Mutations at the interface between an antibody Fv and YedW

The binder covers a mostly helical surface of the probable transcriptional regulatory protein YedW, where nonpolar side chains lie among charged ones, bordered by loops and a stretch of strand. The binding effects described here, like the structures behind them, come from prediction and have not been measured.

Target sequence: MIVIKTRQPDPELEQKIRMLLEREHIEAEQISIDSWEKLVLPGLTLDGMTHEVSCNGRKVSLTRLEFDLLLMLASHEGQIFSKEELFRAVWGQNCDDTLKVVANTVSNLRKKLAGCGSLIRTTHGGYAFVSQKENDPA

Starting Fv: VH: QVQLQESGPGLVKPSETLSLTCTVSGFRMFGSFLHWVRQAPGKGLEWLGVIYFAPRAGYNTPFTSRLTISVDTSKNQFSLKLSSVTAADTAVYYCARLEGGSIFHWGQGTLVTVSS VL: EIVLTQSPDFQSVTPKEKVTITCRASQSVGNKLHWYQQKPDQSPKLLIKHASTLASGIPSRFSGSGSGTDFTLTINSLEAEDAATYYCQQLSFFSSTFGQGTKLEIK

Computed backbone of the complex, before any changes:
């Protein structure tokens, strides 16, 4: 599988590539991929295109749910999300039953993140992502 | 600086689809909660919907059958499509962004008139 | 659906007086209740977030209180520039409603 990624949309280039593939009788599916930059935080990088995560330069392998959960939290630093809110945002559905799966996913995510796991904070109202606080000893 | 700007046709015929675009800058659209709100002339604010993990969105109940919100991160845009419009859909339409659990950033608004 | 009911719908007030606007929710919204000011032909402006936290750049004469279902916006020592329509909003990450609005005029 060959994927072509450009820094910016280029319709003329896309048309040339499509014409080349058709001329060579190569079967291909065009997929529109939204371009965005990596989320880069102190000691943590998330790539939305590749779903790669790096903690202090170390590659971390996450499931899709773990990645989405981390992205939701890290995109809203300091924001407290309840288990119900995280379940709806990440799992895409309302839950009228136990939300233990959220807590289990956070636990597994923290373990896989190792030294970066402490950036996910448990609070009274749920979970939040905090890279640094004013009162933290630096 | 965070900026949001609505654009689209100011006049739409009844039964057609109202299409609006919000162009954004100064923040990352990926992972953002992005809202549409409208206000009929002389009336109050009416929340329409939010998009947060495209295509995942929440819509106000009266609009669930007619409203679609979408995102194009390559153009820094998110859009509203409201089908089967009537004169009751005449309003100023605002795009807005959640920050810190509340809506702080608003576009300037664009008037859309539904008329024959 | 959560319905927000503001009171009063309209109030005419003398400058430097105290103004109180209430918002009642049909069910508990915790502290996820926000207040906005809107002047004619302008976008709404956030005044109070999470029931009682003053938004950035908002004068300290504005304050909010309440939790659950009953909320109050207070303007101490009203200024002429405070003539506007005021809205409460309940806001989760996935849905929201606004109150019907309270219009303040200055005598």
């Amino acid at each position: 599988m060959i994927v072509i990624k450009t820094r910016q949309p280029d319709p003329e280039l896309e048309q040339k590539i499509r014409m080349l593939l058709e001329r060579e009788h190569i079967e291909a599916e065009q997929i529109s991929i939204d371009s965005w930059e990596k989320l880069v935080l102190p000691g943590l990088t998330l790539d939305g295109m590749t779903h790669e995560v790096s903690c202090n330069g170390r590659k971390v392998s996450l499931t899709r749910l773990e990645f989405d959960l981390l992205l939701m939290l890290a995109s809203h630093e300091g924001q407290i999300f309840s288990k119900e809110e995280l379940f709806r945002a990440v799992w895409g559905q309302n839950c009228d039953d136990t939300l233990k799966v959220v807590a289990n996913t956070v636990s597994n995510l923290r373990k896989k993140l190792a030294g970066c796991g402490s950036l996910i904070r448990t609070t009274h109202g749920g979970y939040a992502f905090v890279s640094q606080k004013e009162n933290d000893p630096a | 600086q965070v900026q949001l700007q609505e654009s689209g046709p100011g006049l739409v015929k009844p039964s057609e689809t109202l299409s609006l675009t919000c162009t954004v800058s100064g923040f990352r659209m990926f992972g953002s909660f992005l809202h549409w709100v409208r206000q009929a002339p002389g009336k109050g604010l009416e929340w329409l919907g939010v998009i947060y993990f495209a295509p995942r969105a929440g819509y106000n109940t009266p609009f669930t059958s007619r409203l679609t919100i979408s995102v194009d991160t390559s153009k820094n845009q998110f859009s509203l499509k409201l089908s089967s419009v009537t004169a009751a859909d005449t309003a100023v339409y605002y795009c807005a962004r959640l920050e810190g659990g509340s809506i702080f950033h608003w576009g300037q608004g664009t008037l859309v008139t539904v008329s024959s | 659906e959560i319905v927000l009911t503001q009171s009063p719908d309209f109030q005419s007030v003398t400058p430097k007086e105290k103004v109180t606007i209430t918002c009642r929710a049909s069910q508990s919204v915790g502290n996820k209740l926000h207040w906005y000011q809107q002047k004619p032909d302008q976008s709404p402006k956030l005044l109070i977030k999470h029931a009682s936290t003053l938004a950035s750049g908002i004068p300290s004469r504005f304050s909010g209180s309440g939790s659950g279902t009953d909320f109050t916006l207070t303007i101490n020592s009203l200024e002429a520039e405070d003539a506007a329509t005021y809205y409460c909003q309940q806001l989760s990450f996935f849905s929201s409603t606004f109150g019907q609005g309270t219009k303040l005029e200055i005598k």

Binder residues are labelled VH or VL and numbered sequentially along each chain; all other residues belong to the target. In the starting model, CDR-H1 lies against target Leu39, Leu71, Met72 and His76, while CDR-H2 meets Leu71, Met72, Ala89 and Val90. CDR-H3 reaches Gln79, and CDR-L3 covers Gln79, Phe81, Glu85, Arg88 and Ala89. Each mutant is compared with the parent sequence, meaning the best design up to that point.

VH p.Phe30Met is a predicted gain for binding. The phenylalanine in this CDR-H1 position rests against target Leu71. Methionine keeps that contact and also reaches Glu37, while VH Asn76 comes to lie against target Trp36. The flexible side chain may fit this setting more easily than a rigid ring. The mutant becomes the parent sequence.

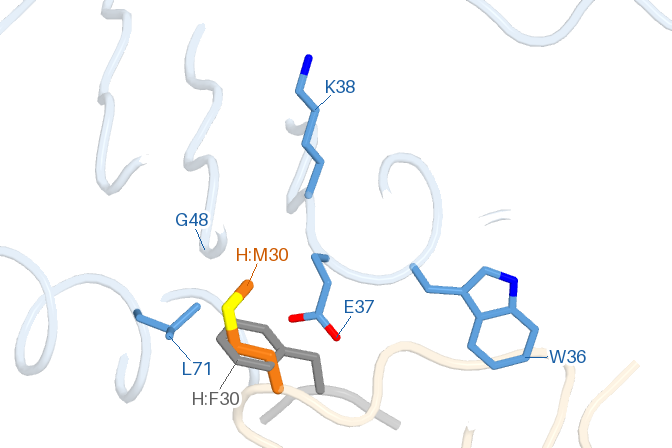
VH p.Phe30Met, with the old side chain in gray, the new one in orange and target residues, including Trp36, Glu37 and Leu71, in blue. Only one of the repeated predictions is pictured each time, with dashes for its possible hydrogen bonds; only those that persist from model to model count as bonds in the text.

The computed outcome of VH p.Arg28Trp is a loss of binding to the target. Arginine touches only Leu39, whereas tryptophan hydrogen-bonds to the Trp36 backbone and spreads over Trp36 through Leu39, Leu71 and Ser75. VH Thr73 also gains contact with Trp36, but VH Met30 loses Leu71. The two CDR-H1 side chains may compete for that leucine, although the contacts do not clearly explain the loss. The parent sequence stays as it is.

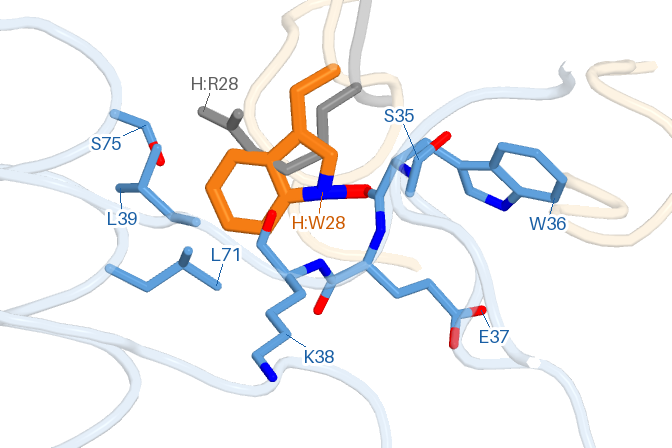
VH p.Arg28Trp beside target Trp36, Glu37, Lys38, Leu39, Leu71 and Ser75.

Together, VH p.Arg28Trp, p.Met30Phe, p.Gly31Asp and p.Pro55Arg boost predicted affinity for the target. The pose shifts: VH Trp28 bonds to the Trp36 backbone and lies against Trp36, Lys38, Leu39, Gly48 and Leu71, while VH Phe30 sits on the loop residues Gly48 and Met49. VH Asp31 trades the glycine's backbone hydrogen bond with His76 for one with Ser75, and also touches Leu71. In CDR-H2, where proline has no steady contact, VH Arg55 forms a salt bridge with Asp68, though near the like charge of Arg64.

Elsewhere, VH Tyr52 takes over a hydrogen bond to the Ala89 backbone from VH Arg56, and VL Phe93 leaves Glu85 and gains Met72 and His76. This comparison cannot credit any one mutation, but it shows that a substitution unfavorable alone can belong to a favorable set. All four pass into the parent sequence.

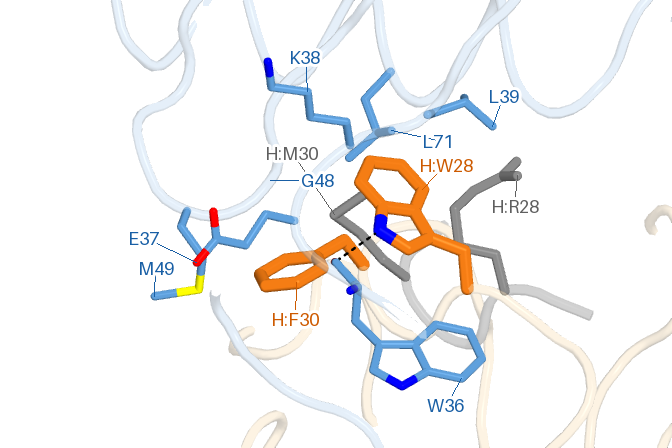
VH p.Arg28Trp and p.Met30Phe with target Trp36, Lys38, Leu39, Gly48, Met49 and Leu71.

The predicted consequence of VH p.Phe30Ala is greatly weakened binding. The mutant cannot be placed on the target with confidence, so its contacts are unknown. A methyl group is presumably too short to replace the ring on Gly48 and Met49, and the parent sequence keeps phenylalanine.

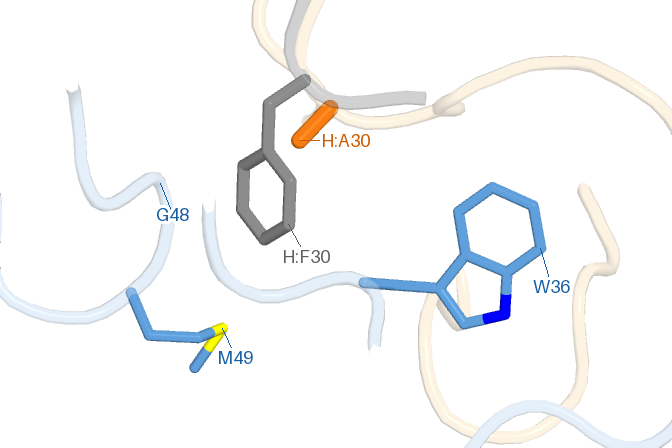
VH p.Phe30Ala laid onto the parent pose, near target Trp36, Gly48 and Met49.

VH p.Trp28Asp is a large loss for modelled binding. Again no reliable pose emerges. The indole spans a largely nonpolar patch that includes Trp36, Leu39 and Leu71. A small carboxylate would cover little of it, would be costly to remove from water and might be repelled by nearby Glu37. Tryptophan is retained.

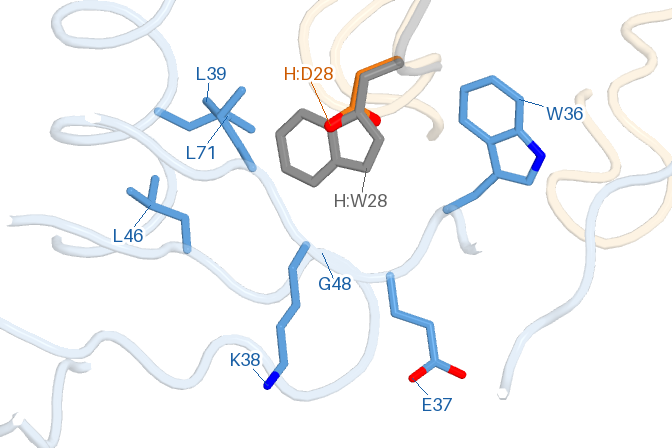
VH p.Trp28Asp laid onto the parent pose, among target Trp36, Glu37, Leu39, Leu46 and Leu71.

The expected outcome of VH p.Phe30Met in the current parent sequence is a large loss of binding. Methionine keeps Gly48 but exchanges Met49 for Leu71, and the hydrogen bonds from VH Asp31 to Ser75 and from VH Tyr52 to Ala89 disappear. The same mutation is favorable in the starting Fv, so the preference depends on the surrounding residues. With VH Trp28 already on Leu71, this position may be more useful on the Met49 loop. Phenylalanine stays.

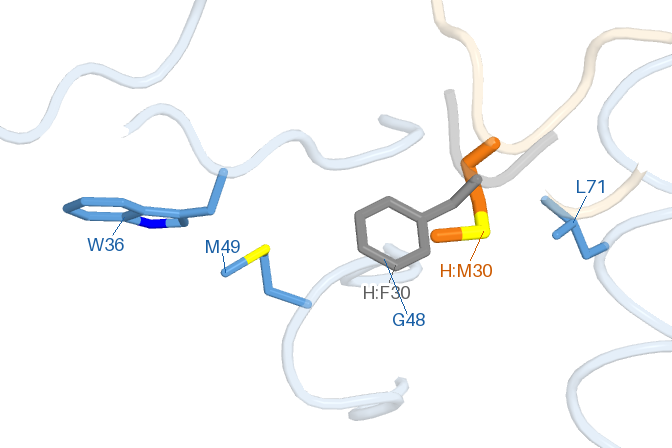
VH p.Phe30Met with target Trp36, Gly48, Met49 and Leu71.

The VH p.Arg56Val mutation severely compromises predicted affinity. This CDR-H2 arginine forms a salt bridge with Asp68 and lies against Val90, hydrogen-bonding to its backbone. Valine makes no lasting contact, probably because it lacks the reach, charge and hydrogen-bond donors required. The effect extends to CDR-H1, where VH Trp28 loses its bond to Trp36 and VH Asp31 leaves Leu71. The mutation is not kept.

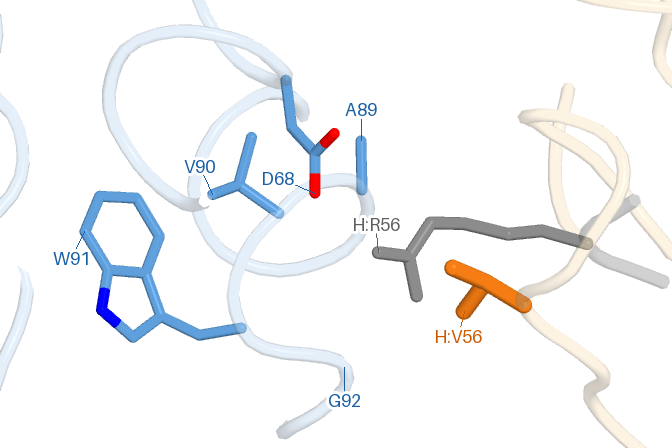
VH p.Arg56Val near target Asp68 and Ala89 through Gly92.

Combining VH p.Trp28Arg, p.Phe30Ile, p.Asp31Gly and p.Phe53Asn results in much weaker computed binding. The pose shifts and CDR-H1 makes contacts much like its early ones, with VH Arg28 on Leu39, VH Ile30 on Glu37 and Leu71, and VH Gly31 bonded to His76. VH Asn53 only grazes Asp68 and Leu71, whereas the phenylalanine sits against both, as well as Met72 and Ala89. VH Tyr52 loses its hydrogen bonds to the target backbone and VH Arg56 its salt bridge. Reduced aromatic packing is a plausible cause, but the four effects cannot be separated. The parent sequence is unchanged.

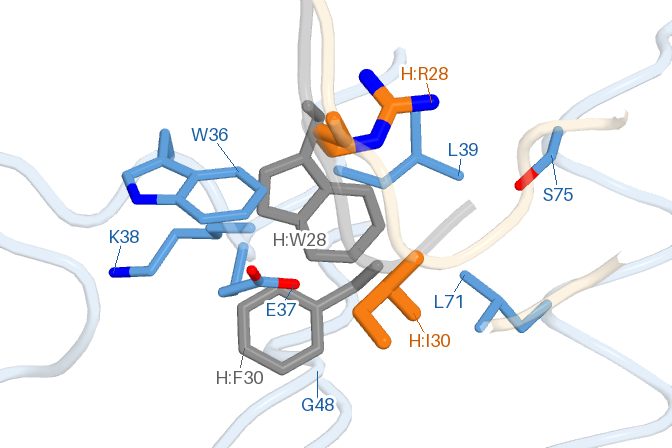
VH p.Trp28Arg and p.Phe30Ile with target Trp36, Glu37, Leu39, Gly48 and Leu71.

VH p.Gly101Asn is predicted to be roughly binding-neutral. In the parent sequence this CDR-H3 glycine has no steady contact, and asparagine adds one with Gln79. Touching a polar loop residue without a hydrogen bond may simply contribute little. Glycine remains.

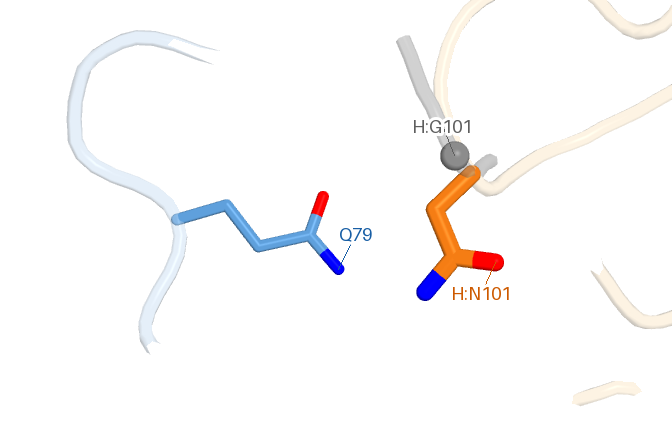
VH p.Gly101Asn beside target Gln79.

The modelled outcome of VH p.Tyr52Trp is a gain in binding to the target. Tyrosine rests on Ala89 and hydrogen-bonds to the backbone of Arg88 and Ala89, while tryptophan keeps only the interactions with Ala89. The contacts alone therefore do not explain the gain, although the larger ring may cover this end of the helix more fully. The mutation joins the parent sequence.

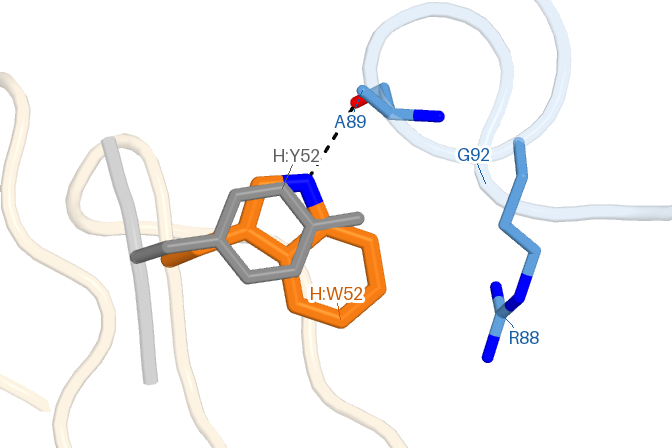
VH p.Tyr52Trp with target Arg88, Ala89 and Gly92.

The VL p.Phe94Thr mutation is expected to compromise affinity for the target. The CDR-L3 phenylalanine lies against Arg88 and Ala89, but threonine scarcely reaches Ala89, and VH Phe53 also loses that residue. A small polar side chain seems unable to complete the aromatic cluster that the two chains build around this alanine. The mutant is set aside.

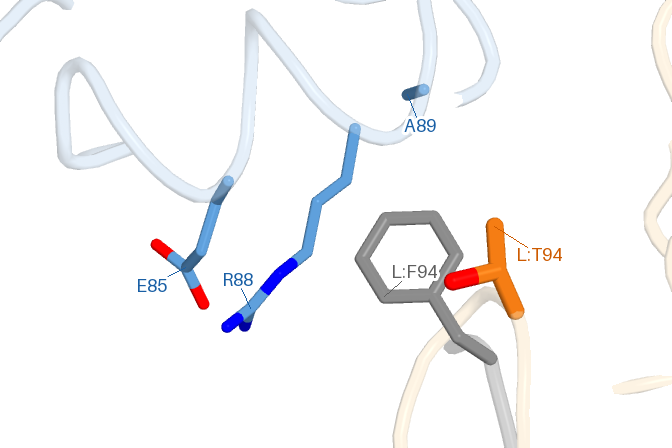
VL p.Phe94Thr near target Glu85, Arg88 and Ala89.

The joint consequence of VH p.Trp28Gln, p.Phe30Thr, p.Phe33Tyr and p.Gly100Tyr is sharply weakened predicted binding. No dependable pose is obtained. In the parent sequence, VH Trp28 and VH Phe30 cover the surface around Leu39 and Met49, VH Phe33 contacts Met72, and VH Gly100 just brushes Gln79. Losing the rings at VH 28 and 30 could be enough, given the earlier single mutants, so the two tyrosines cannot be judged. None of the four is carried forward.

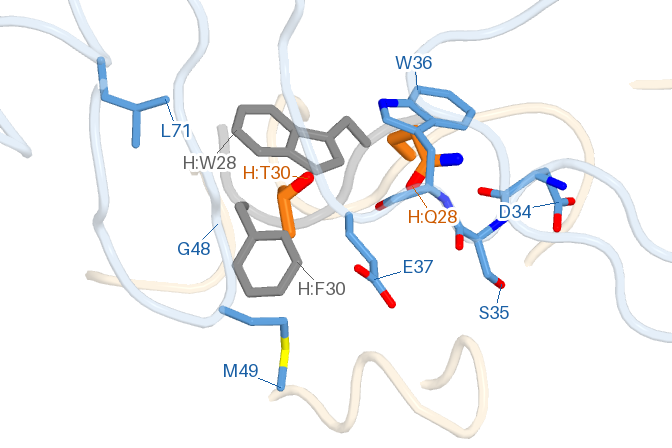
VH p.Trp28Gln and p.Phe30Thr laid onto the parent pose, with target Trp36, Glu37, Gly48, Met49 and Leu71.

VH p.Phe27Asn is a computed loss for binding. The phenylalanine makes only marginal contact with Trp36, and asparagine gains a contact with Asp34. However, the pose shifts: VH Trp28 comes away from Lys38, Leu39 and Gly48, while VH Phe30 picks up Glu37 and Leu71. This suggests that VH Phe27 acts mainly by shaping CDR-H1 for its neighbors. It stays in the parent sequence.

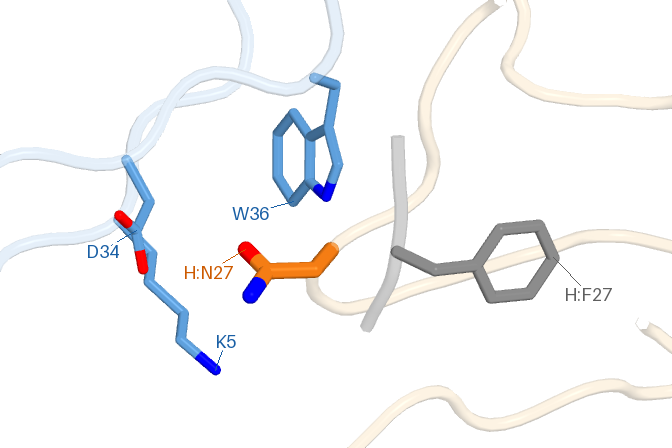
VH p.Phe27Asn with target Lys5, Asp34 and Trp36.

The predicted outcome of VH p.Phe53Glu is a large loss of binding to the target. The mutant has no well-defined placement. In the parent pose, glutamate would put a negative charge beside Asp68 and against the nonpolar Leu71, Met72 and Ala89, which is likely a poor exchange for the phenyl ring. The mutation is dropped.

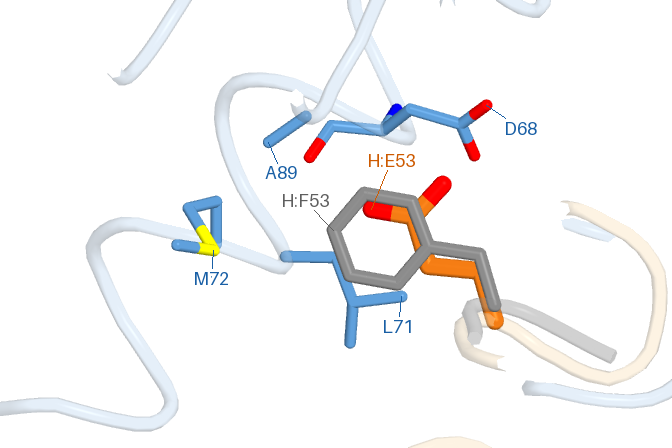
VH p.Phe53Glu laid onto the parent pose, among target Asp68, Leu71, Met72 and Ala89.

The VH p.Phe30Asn mutation strongly compromises modelled affinity. Asparagine gives up Gly48 and Met49 without finding another steady partner, and the pose shifts. VH Trp28 loses Lys38, VH Phe53 loses Ala89, and VH Arg55 no longer lies against Arg64. As with alanine and methionine in this setting, the result suggests that the ring helps seat the whole binder. The parent sequence stands.

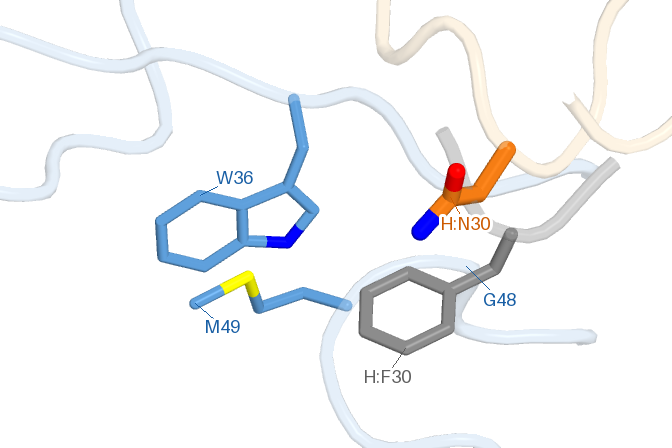
VH p.Phe30Asn near target Trp36, Gly48 and Met49.

The best design of the series differs from the starting Fv by VH p.Arg28Trp, p.Gly31Asp, p.Tyr52Trp and p.Pro55Arg. Its predicted binding is far better than that of the start, and its interface is modelled with confidence.

Final Fv: VH: QVQLQESGPGLVKPSETLSLTCTVSGFWMFDSFLHWVRQAPGKGLEWLGVIWFARRAGYNTPFTSRLTISVDTSKNQFSLKLSSVTAADTAVYYCARLEGGSIFHWGQGTLVTVSS VL: EIVLTQSPDFQSVTPKEKVTITCRASQSVGNKLHWYQQKPDQSPKLLIKHASTLASGIPSRFSGSGSGTDFTLTINSLEAEDAATYYCQQLSFFSSTFGQGTKLEIK

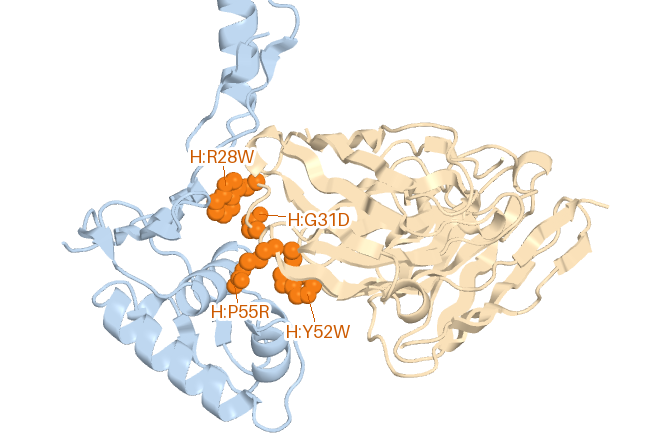
The final complex, with the target in pale blue, the binder in pale orange and side chains that differ from the start as orange spheres.

Against this surface of YedW, the predictions favor an aromatic core flanked by polar contacts. In CDR-H1 they favor tryptophan at VH 28, across target Trp36, Leu39 and Leu71, together with phenylalanine at VH 30 on Gly48 and Met49 and a supporting phenylalanine at VH 27. The preferences at VH 28 and 30 depend on context. They appear alongside VH Asp31, bonded to Ser75, and VH Arg55, paired with Asp68, neither of which is tested alone. On the helices, the predictions favor phenylalanine at VH 53 over Leu71 and Met72, tryptophan at VH 52 and phenylalanine at VL 94 around Ala89, and arginine at VH 56 reaching the Val90 backbone. Once this arrangement is in place, they disfavor small or polar replacements for its rings, methionine at VH 30, acidic residues at VH 28 or 53, and a short nonpolar side chain at VH 56.